User: The target is an ABM domain-containing protein from the Bacteroidota/Chlorobiota group.

Target sequence: MSIEYIRFKIGEEHQFNFVQAIREACKIIAAYPECLNYEIIQCEEDTTLFVWRIAWTSTDAHLNGFRKDKIFEPFYQLMQPFISFIQEMNHYNKIV

Starting antibody Fv, numbered sequentially along each chain: VH: DVKLVESGGGLVKPGGSLKLSCAASGFTFNYDLISWVRQTPEKRLEWVAIINGFVNGIYYSDSVKGRFTISRDNAKNTLYLQMSSLKSEDTAMYYCTRFGYDEETLKPRSYWGQGTSVTVSS VL: DIQMTQSPASLSASVGETVTITCRASGNINKYLAWYQQKQGKSPQLLVYNANELIDGVPSRFSGSGSGTQYSLKINSLQPEDFGSYYCQHHSSASLTFGGGTKLEIK

Predicted structure:
Amino acid sequence: MSIEYIRFKIGEEHQFNFVQAIREACKIIAAYPECLNYEIIQCEEDTTLFVWRIAWTSTDAHLNGFRKDKIFEPFYQLMQPFISFIQEMNHYNKIV
Amino acid sequence: DVKLVESGGGLVKPGGSLKLSCAASGFTFNYDLISWVRQTPEKRLEWVAIINGFVNGIYYSDSVKGRFTISRDNAKNTLYLQMSSLKSEDTAMYYCTRFGYDEETLKPRSYWGQGTSVTVSS
Amino acid sequence: DIQMTQSPASLSASVGETVTITCRASGNINKYLAWYQQKQGKSPQLLVYNANELIDGVPSRFSGSGSGTQYSLKINSLQPEDFGSYYCQHHSSASLTFGGGTKLEIK
């Protein structure tokens, strides 16, 4: 199991559209068999900060499965306007 | 297929109340952005109210704030607009709308019902 | 709340002509602008999203442009089915204000 963390900094002027896009994108990844679960959370101390946590069966299932599947194209189109706001995007192993 | 069907419109006197319904089918209602938009007799389009599943996800235009209440029943896949203290300016065709993506192609789509007519007249 | 000023309010044109409809926002909307077409007796239909993204199935003779506070819808080589009313709407916030509309009539 691999945990993907995507940290965004989204200015207030973009948050309405960001939330709409990421909700639709979540419907896409929820339908993909190798996506185990997800959540999107907003920082209480700084409301411009968001974290998207996605659990994949493996990093390979994400990078060589989902990203190479035809379903990725509409997912990318939804998220493309917000990619420049990403502060971190990495895969993590669960330690505890 | 995504379908939205409005009902509950009619003729009402100033100060009266009406409850509009929007029956939705062909998509998962629980987390979508769904809204009420009205078209006046002068053909102006005015947003009325928005509901979504996000925290603090209910918004009203200034012209209806305090008089109208948007709500939803997820079990019935139905959106409501409770209107009270109605004014002649509220006379319009009321549309239920969803901005979203086509359920099969996943491309952007705007879904509108046929509308329900509200007339506020003495 | 962002106000949308749409012009012209009405426009007469012949089939084959090119027309431009404009919208001005009272503040920066960061290209979060939609264009709708409404034919007589029908609900509005989305033509353009995010200022210049043409909705699937909309003819390529339609195009949207603009940034900041100034936006345009251009219709090249008008066809008989293009006559009707057009509305802009910003979607930069939950306050989804429409422009006043443009009635496009056959000359």

All structures and binding effects discussed here are computed predictions, not measurements.

The first trial makes heavy Y31→I and L106→D. Y31 has a backbone hydrogen bond with target R23, and L106 rests against target I28 and P74. What happens?

Advisor: The pair is expected to hurt badly and is dropped. No reliable pose emerges. A charge on that nonpolar patch is a plausible cause, though neither change is tested alone.

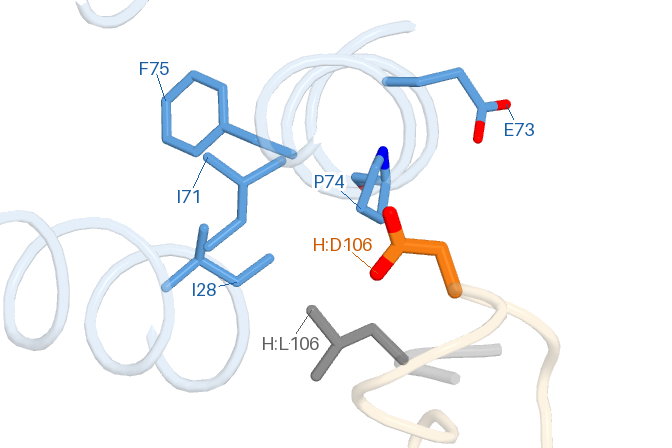
Heavy L106→D near target I28 and P74, with old side chains gray, new ones orange and target residues blue. Dashes in these pictures mark polar contacts in a single prediction; only those that persist from model to model count as bonds in the text.

User: What about heavy Y31→H with D32→E? Beside Y31 in CDR-H1, D32 forms a salt bridge with target K27, close to the like-charged target E24.

Advisor: This outperforms the start in silico and becomes the current lead. Both positions keep their interactions, and heavy F54 gains contact with target R23, which may contribute.

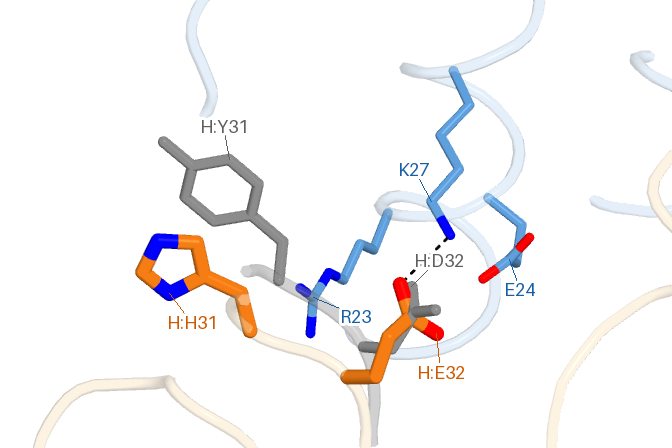
Heavy Y31→H and D32→E with target R23, E24 and K27.

User: Next come heavy E32→D and N52→D. E32 pairs with target K27, while N52, in CDR-H2, only grazes target R23.

Advisor: These are expected to help, and both carry forward. D32 keeps its salt bridge and D52 forms another with R23. That added charge pairing is the likeliest reason.

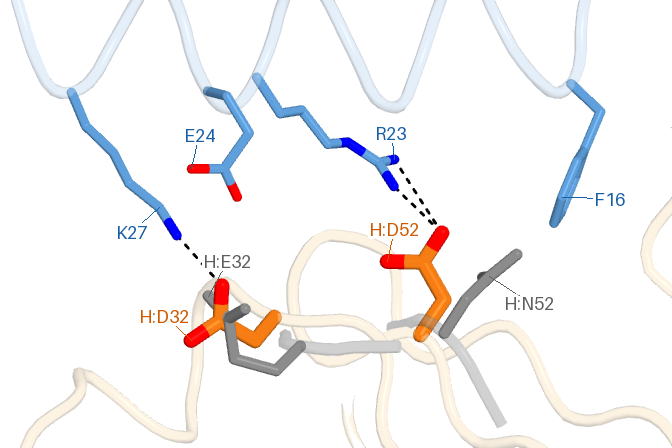
Heavy E32→D and N52→D with target R23, E24 and K27.

User: And light S92→G with S93→Y, in CDR-L3? Both serines skim target F16, and S92 also brushes target E13 and N17.

Advisor: The variant outperforms in silico and takes over as the current lead. G92 remains marginal, but Y93 lies against E13. Heavy F54 gains target I22, heavy V55 gains target V19, and light Y49 hydrogen-bonds to N17. The broader contact probably explains the gain.

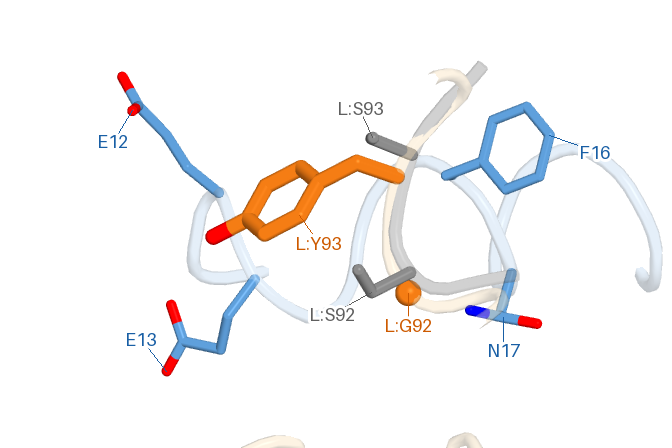
Light S92→G and S93→Y with target E12, E13, F16 and N17.

User: Suppose we make heavy H31→Y and light G92→Q. H31 bonds to target R23 through backbone, and G92 hardly reaches target E13, F16 and N17.

Advisor: Together they are expected to help, so both join the current lead. Y31 keeps the backbone bond and Q92 settles against E13, though light Y49 loses its bond to N17. Glutamine may fill space that glycine leaves empty.

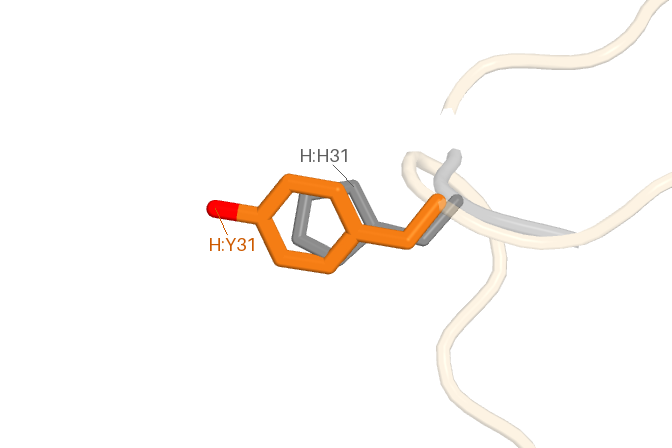
Close-up of heavy H31→Y.

User: How do heavy Y101→K and light Y32→P fare? Y101, in CDR-H3, lies against target E24 and L78. Y32, in CDR-L1, touches target H14 and N17 and hydrogen-bonds to H14.

Advisor: They underperform severely in silico and are discarded. The antibody adopts a different pose, with K101 against target N64 and P32 making no stable contact. Removing two aromatic supports at once may unseat it.

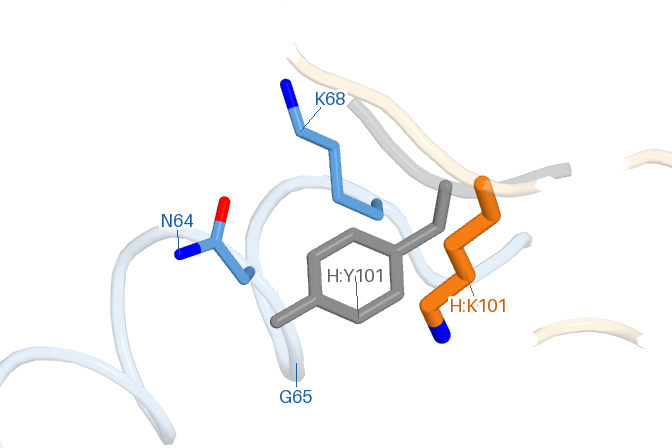
Heavy Y101→K with target N64, G65 and K68.

User: Try heavy D52→V and light Q92→Y. D52 pairs with target R23, and Q92 touches target E13.

Advisor: A large loss is expected, so the current lead stays. The model finds no convincing pose. Valine cannot form the salt bridge, which is one possible cause.

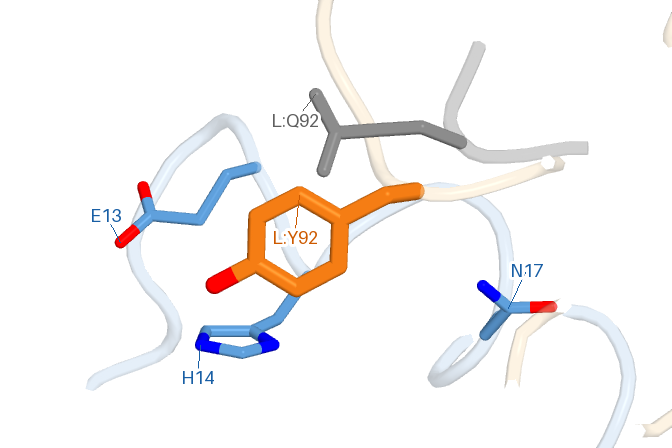
Light Q92→Y with target E13, H14 and N17.

User: What of heavy F54→L and Y101→F? F54 covers target V19, I22 and R23, and Y101 meets target E24 and L78.

Advisor: This underperforms in silico and is not kept. F101 preserves both contacts, but L54 retains only R23. Leucine seems too small to span the nonpolar patch, although losing tyrosine's hydroxyl could also matter.

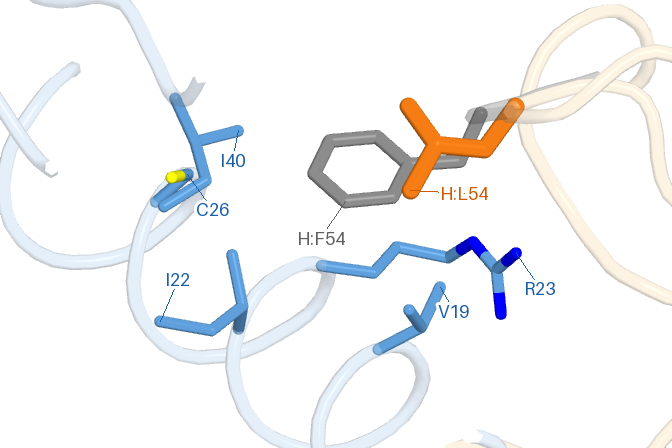
Heavy F54→L with target V19, I22 and R23.

User: Now take heavy L33→I and light N30→T. L33 sits against target F16, and N30 against target H14.

Advisor: These are expected to hurt considerably, leaving the current lead in place. I33 adds target Q20, but T30 only brushes target E13 and H14. Heavy F54 loses target I22 and heavy V55 loses target V19, suggesting that the new branching disturbs the fit.

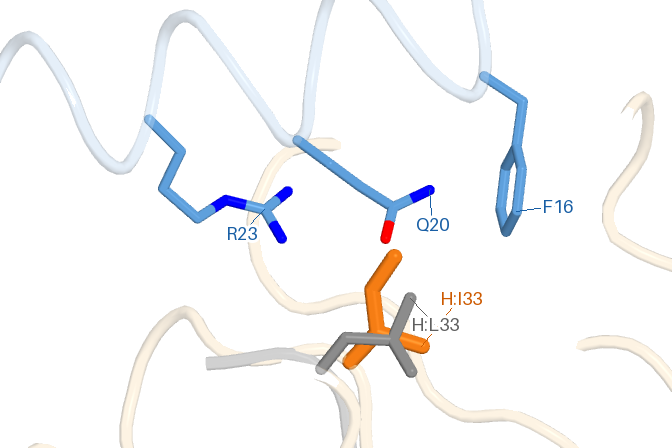
Heavy L33→I with target F16, Q20 and R23.

User: What if heavy F54→L comes with light H91→S? F54 spans target V19, I22 and R23, while H91 hydrogen-bonds to target N17 through both backbone and side chain.

Advisor: In silico it underperforms by a wide margin and is set aside. L54 again keeps only R23, and S91 keeps only the backbone bond. The steeper drop than in the earlier F54→L trial suggests that histidine's side chain matters, though the accompanying changes differ.

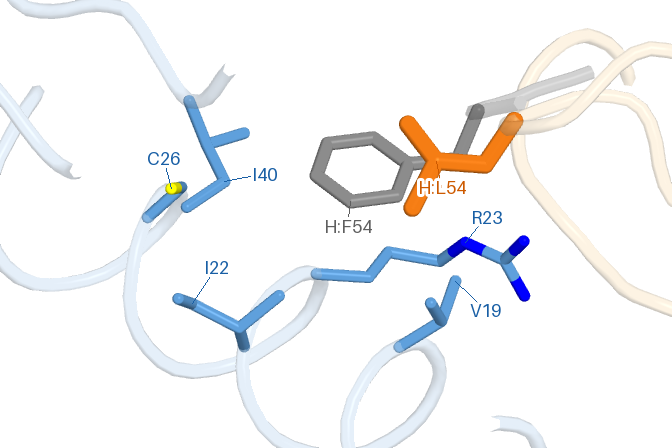
Heavy F54→L beside target V19, I22 and R23.

User: Consider heavy D52→F and light Y49→K. D52 pairs with target R23, and Y49, a framework residue, barely reaches target N17.

Advisor: The combination is expected to hurt greatly and is rejected. No dependable pose appears. Replacing a charge partner with a bulky ring could be responsible, but the lysine may share the blame.

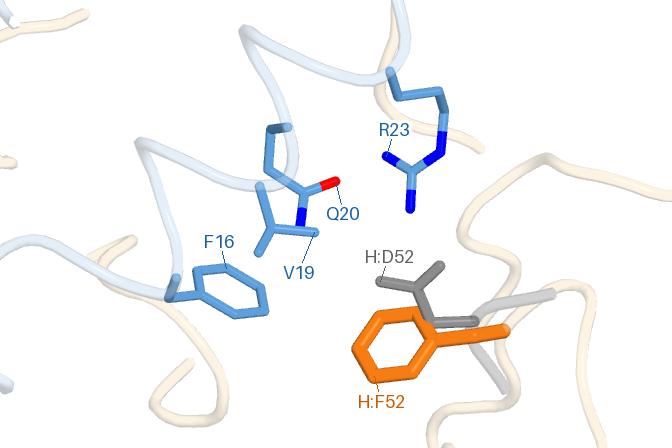
Heavy D52→F near target F16, V19, Q20 and R23.

User: How about heavy L33→Y and light Q92→Y, where L33 touches target F16 and Q92 touches target E13?

Advisor: The current lead holds, as this strongly underperforms in silico. Y92 keeps E13, Y33 adds target Q20, and heavy I50 reaches F16. Yet heavy F54 and V55 again lose target I22 and V19, respectively. Both replacements of L33 accompany that loss, so leucine's shape may help seat CDR-H2.

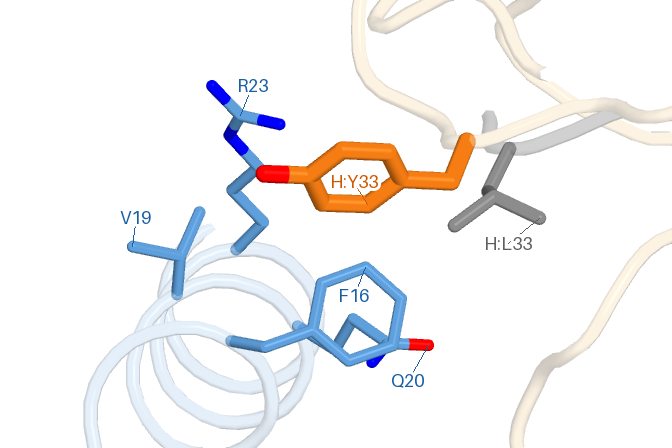
Heavy L33→Y with target F16, V19, Q20 and R23.

User: And heavy G100→Y with Y101→R? G100 has no lasting target contact, and Y101 lies on target E24 and L78.

Advisor: They are expected to hurt and are left behind. Y100 just grazes E24, while R101 keeps both contacts without forming a salt bridge. The contacts do not explain the decline.

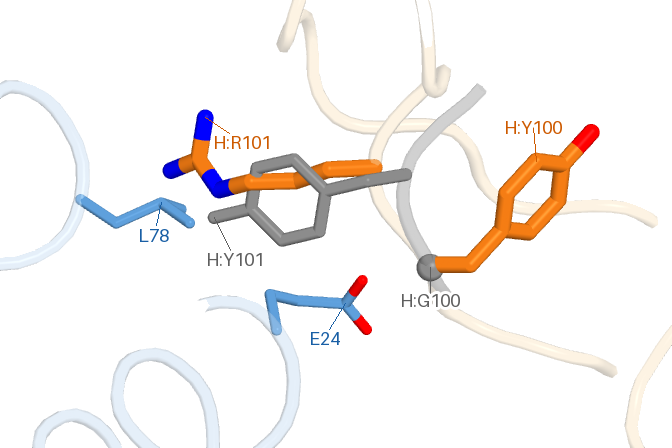
Heavy G100→Y and Y101→R with target E24 and L78.

User: Next are heavy R98→Q and light Q92→L. R98 sits near the like-charged target K27, and Q92 rests on target E13.

Advisor: This underperforms drastically in silico, so neither stays. There is no trustworthy pose. Any relief of repulsion is apparently outweighed, perhaps because R98 supports CDR-H3 or because leucine suits E13 poorly.

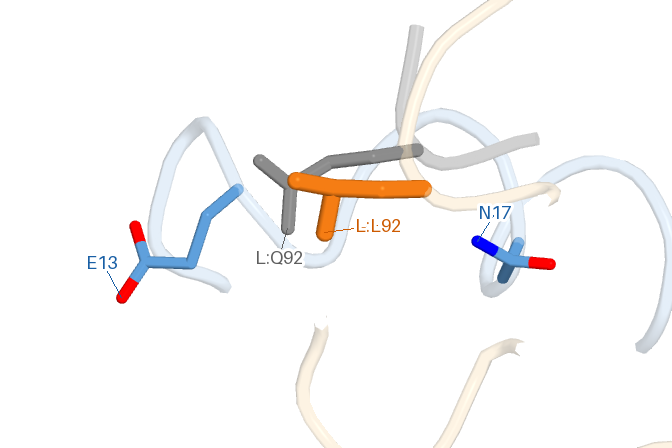
Light Q92→L with target E13 and N17.

User: What do heavy D52→G and Y101→D do? D52 pairs with target R23, and Y101 contacts target E24 and L78.

Advisor: They are expected to hurt substantially and go no further. The pose becomes uncertain. Glycine removes a charge partner and aspartate brings negative charge toward E24, so either could be the cause.

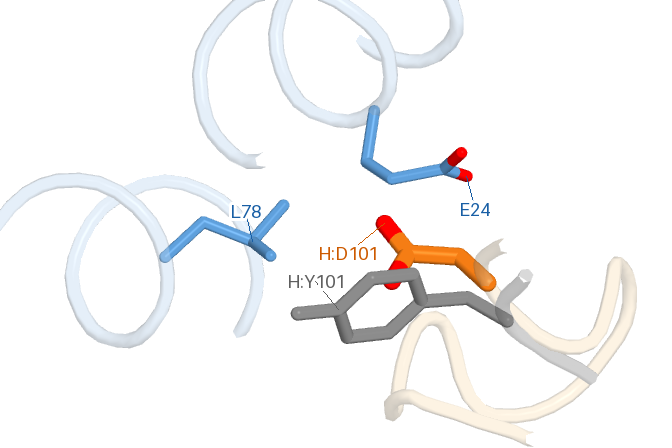
Heavy Y101→D near target E24 and L78.

User: Take heavy Y101→N and light L96→F. Y101 rests on target E24 and L78, and L96 on target F16.

Advisor: The variant performs about equally in silico, and the current lead remains. F96 keeps F16, while N101 loses L78 but touches E24 and makes a backbone hydrogen bond with it. Heavy D32 gains a salt bridge to target R23, heavy Y31 loses its bond there, and heavy L106 loses target I28. Gains and losses seem to cancel.

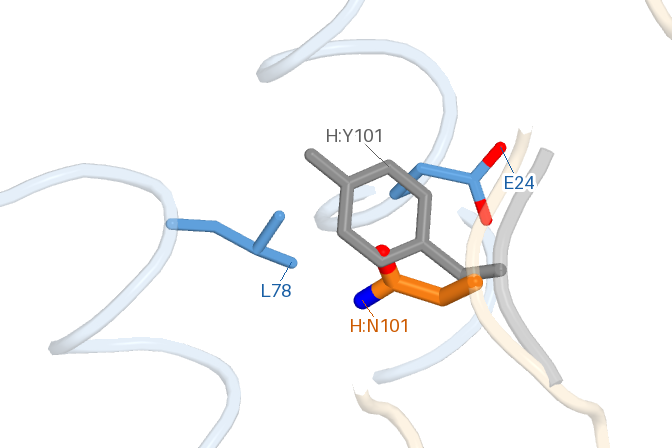
Heavy Y101→N with target E24 and L78.

User: What about heavy D52→N and light A94→K? D52 pairs with target R23, and A94 nestles against target F16.

Advisor: Expect these to hurt markedly, so neither is adopted. N52 offers R23 a hydrogen bond in place of the salt bridge, and K94 scarcely touches F16. Heavy F54 loses target I22 and R23, and heavy V55 loses target V19. Weaker charge pairing and a long, charged side chain beside F16 may both contribute.

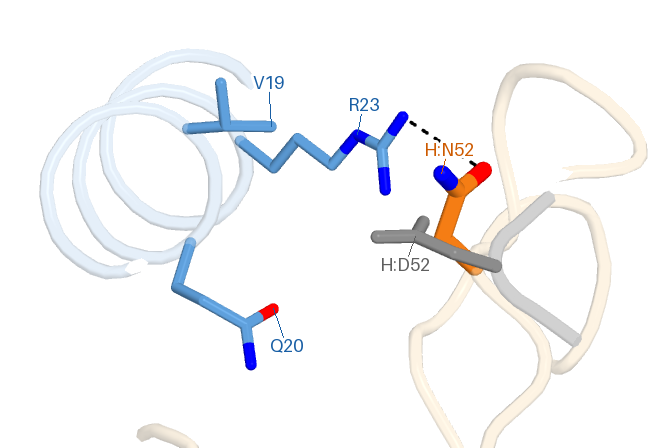
Heavy D52→N with target V19, Q20 and R23.

User: Which design is best overall?

Advisor: The lead from the fifth trial, which far outperforms the start in silico and has a confidently predicted interface. Its net changes are heavy N52→D, light S92→Q and light S93→Y.

Final sequence: VH: DVKLVESGGGLVKPGGSLKLSCAASGFTFNYDLISWVRQTPEKRLEWVAIIDGFVNGIYYSDSVKGRFTISRDNAKNTLYLQMSSLKSEDTAMYYCTRFGYDEETLKPRSYWGQGTSVTVSS VL: DIQMTQSPASLSASVGETVTITCRASGNINKYLAWYQQKQGKSPQLLVYNANELIDGVPSRFSGSGSGTQYSLKINSLQPEDFGSYYCQHHQYASLTFGGGTKLEIK

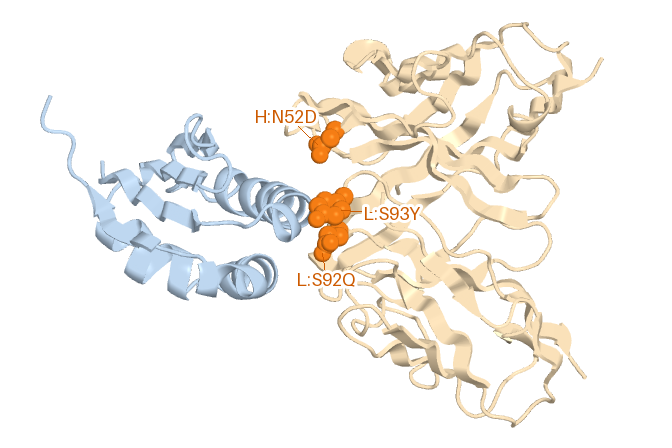
The final complex, with the target pale blue, the binder pale orange and side chains that differ from the start as orange spheres.

User: What does this target want from a binder?

Advisor: The predictions favor acidic partners for target R23 and K27, supplied by heavy D52 and D32, with glutamate also accepted at heavy 32. They favor nonpolar cover too: heavy F54 and V55 over target V19 and I22, heavy L106 on target I28 and P74, and heavy L33 with light A94 and L96 around target F16.

At the polar edge, light N30, Y32 and H91 engage target H14 and N17, while light Q92 and Y93 cover target E13, with Y93 also reaching E12. Heavy Y101 meets target E24 and L78, though asparagine is tolerated there alongside light L96→F.

Because every trial pairs two changes, individual effects remain inferences. Still, the predictions argue against removing the charge at heavy 52, shrinking heavy F54, reshaping heavy L33, or placing charges at heavy 101, heavy 106 or light 94.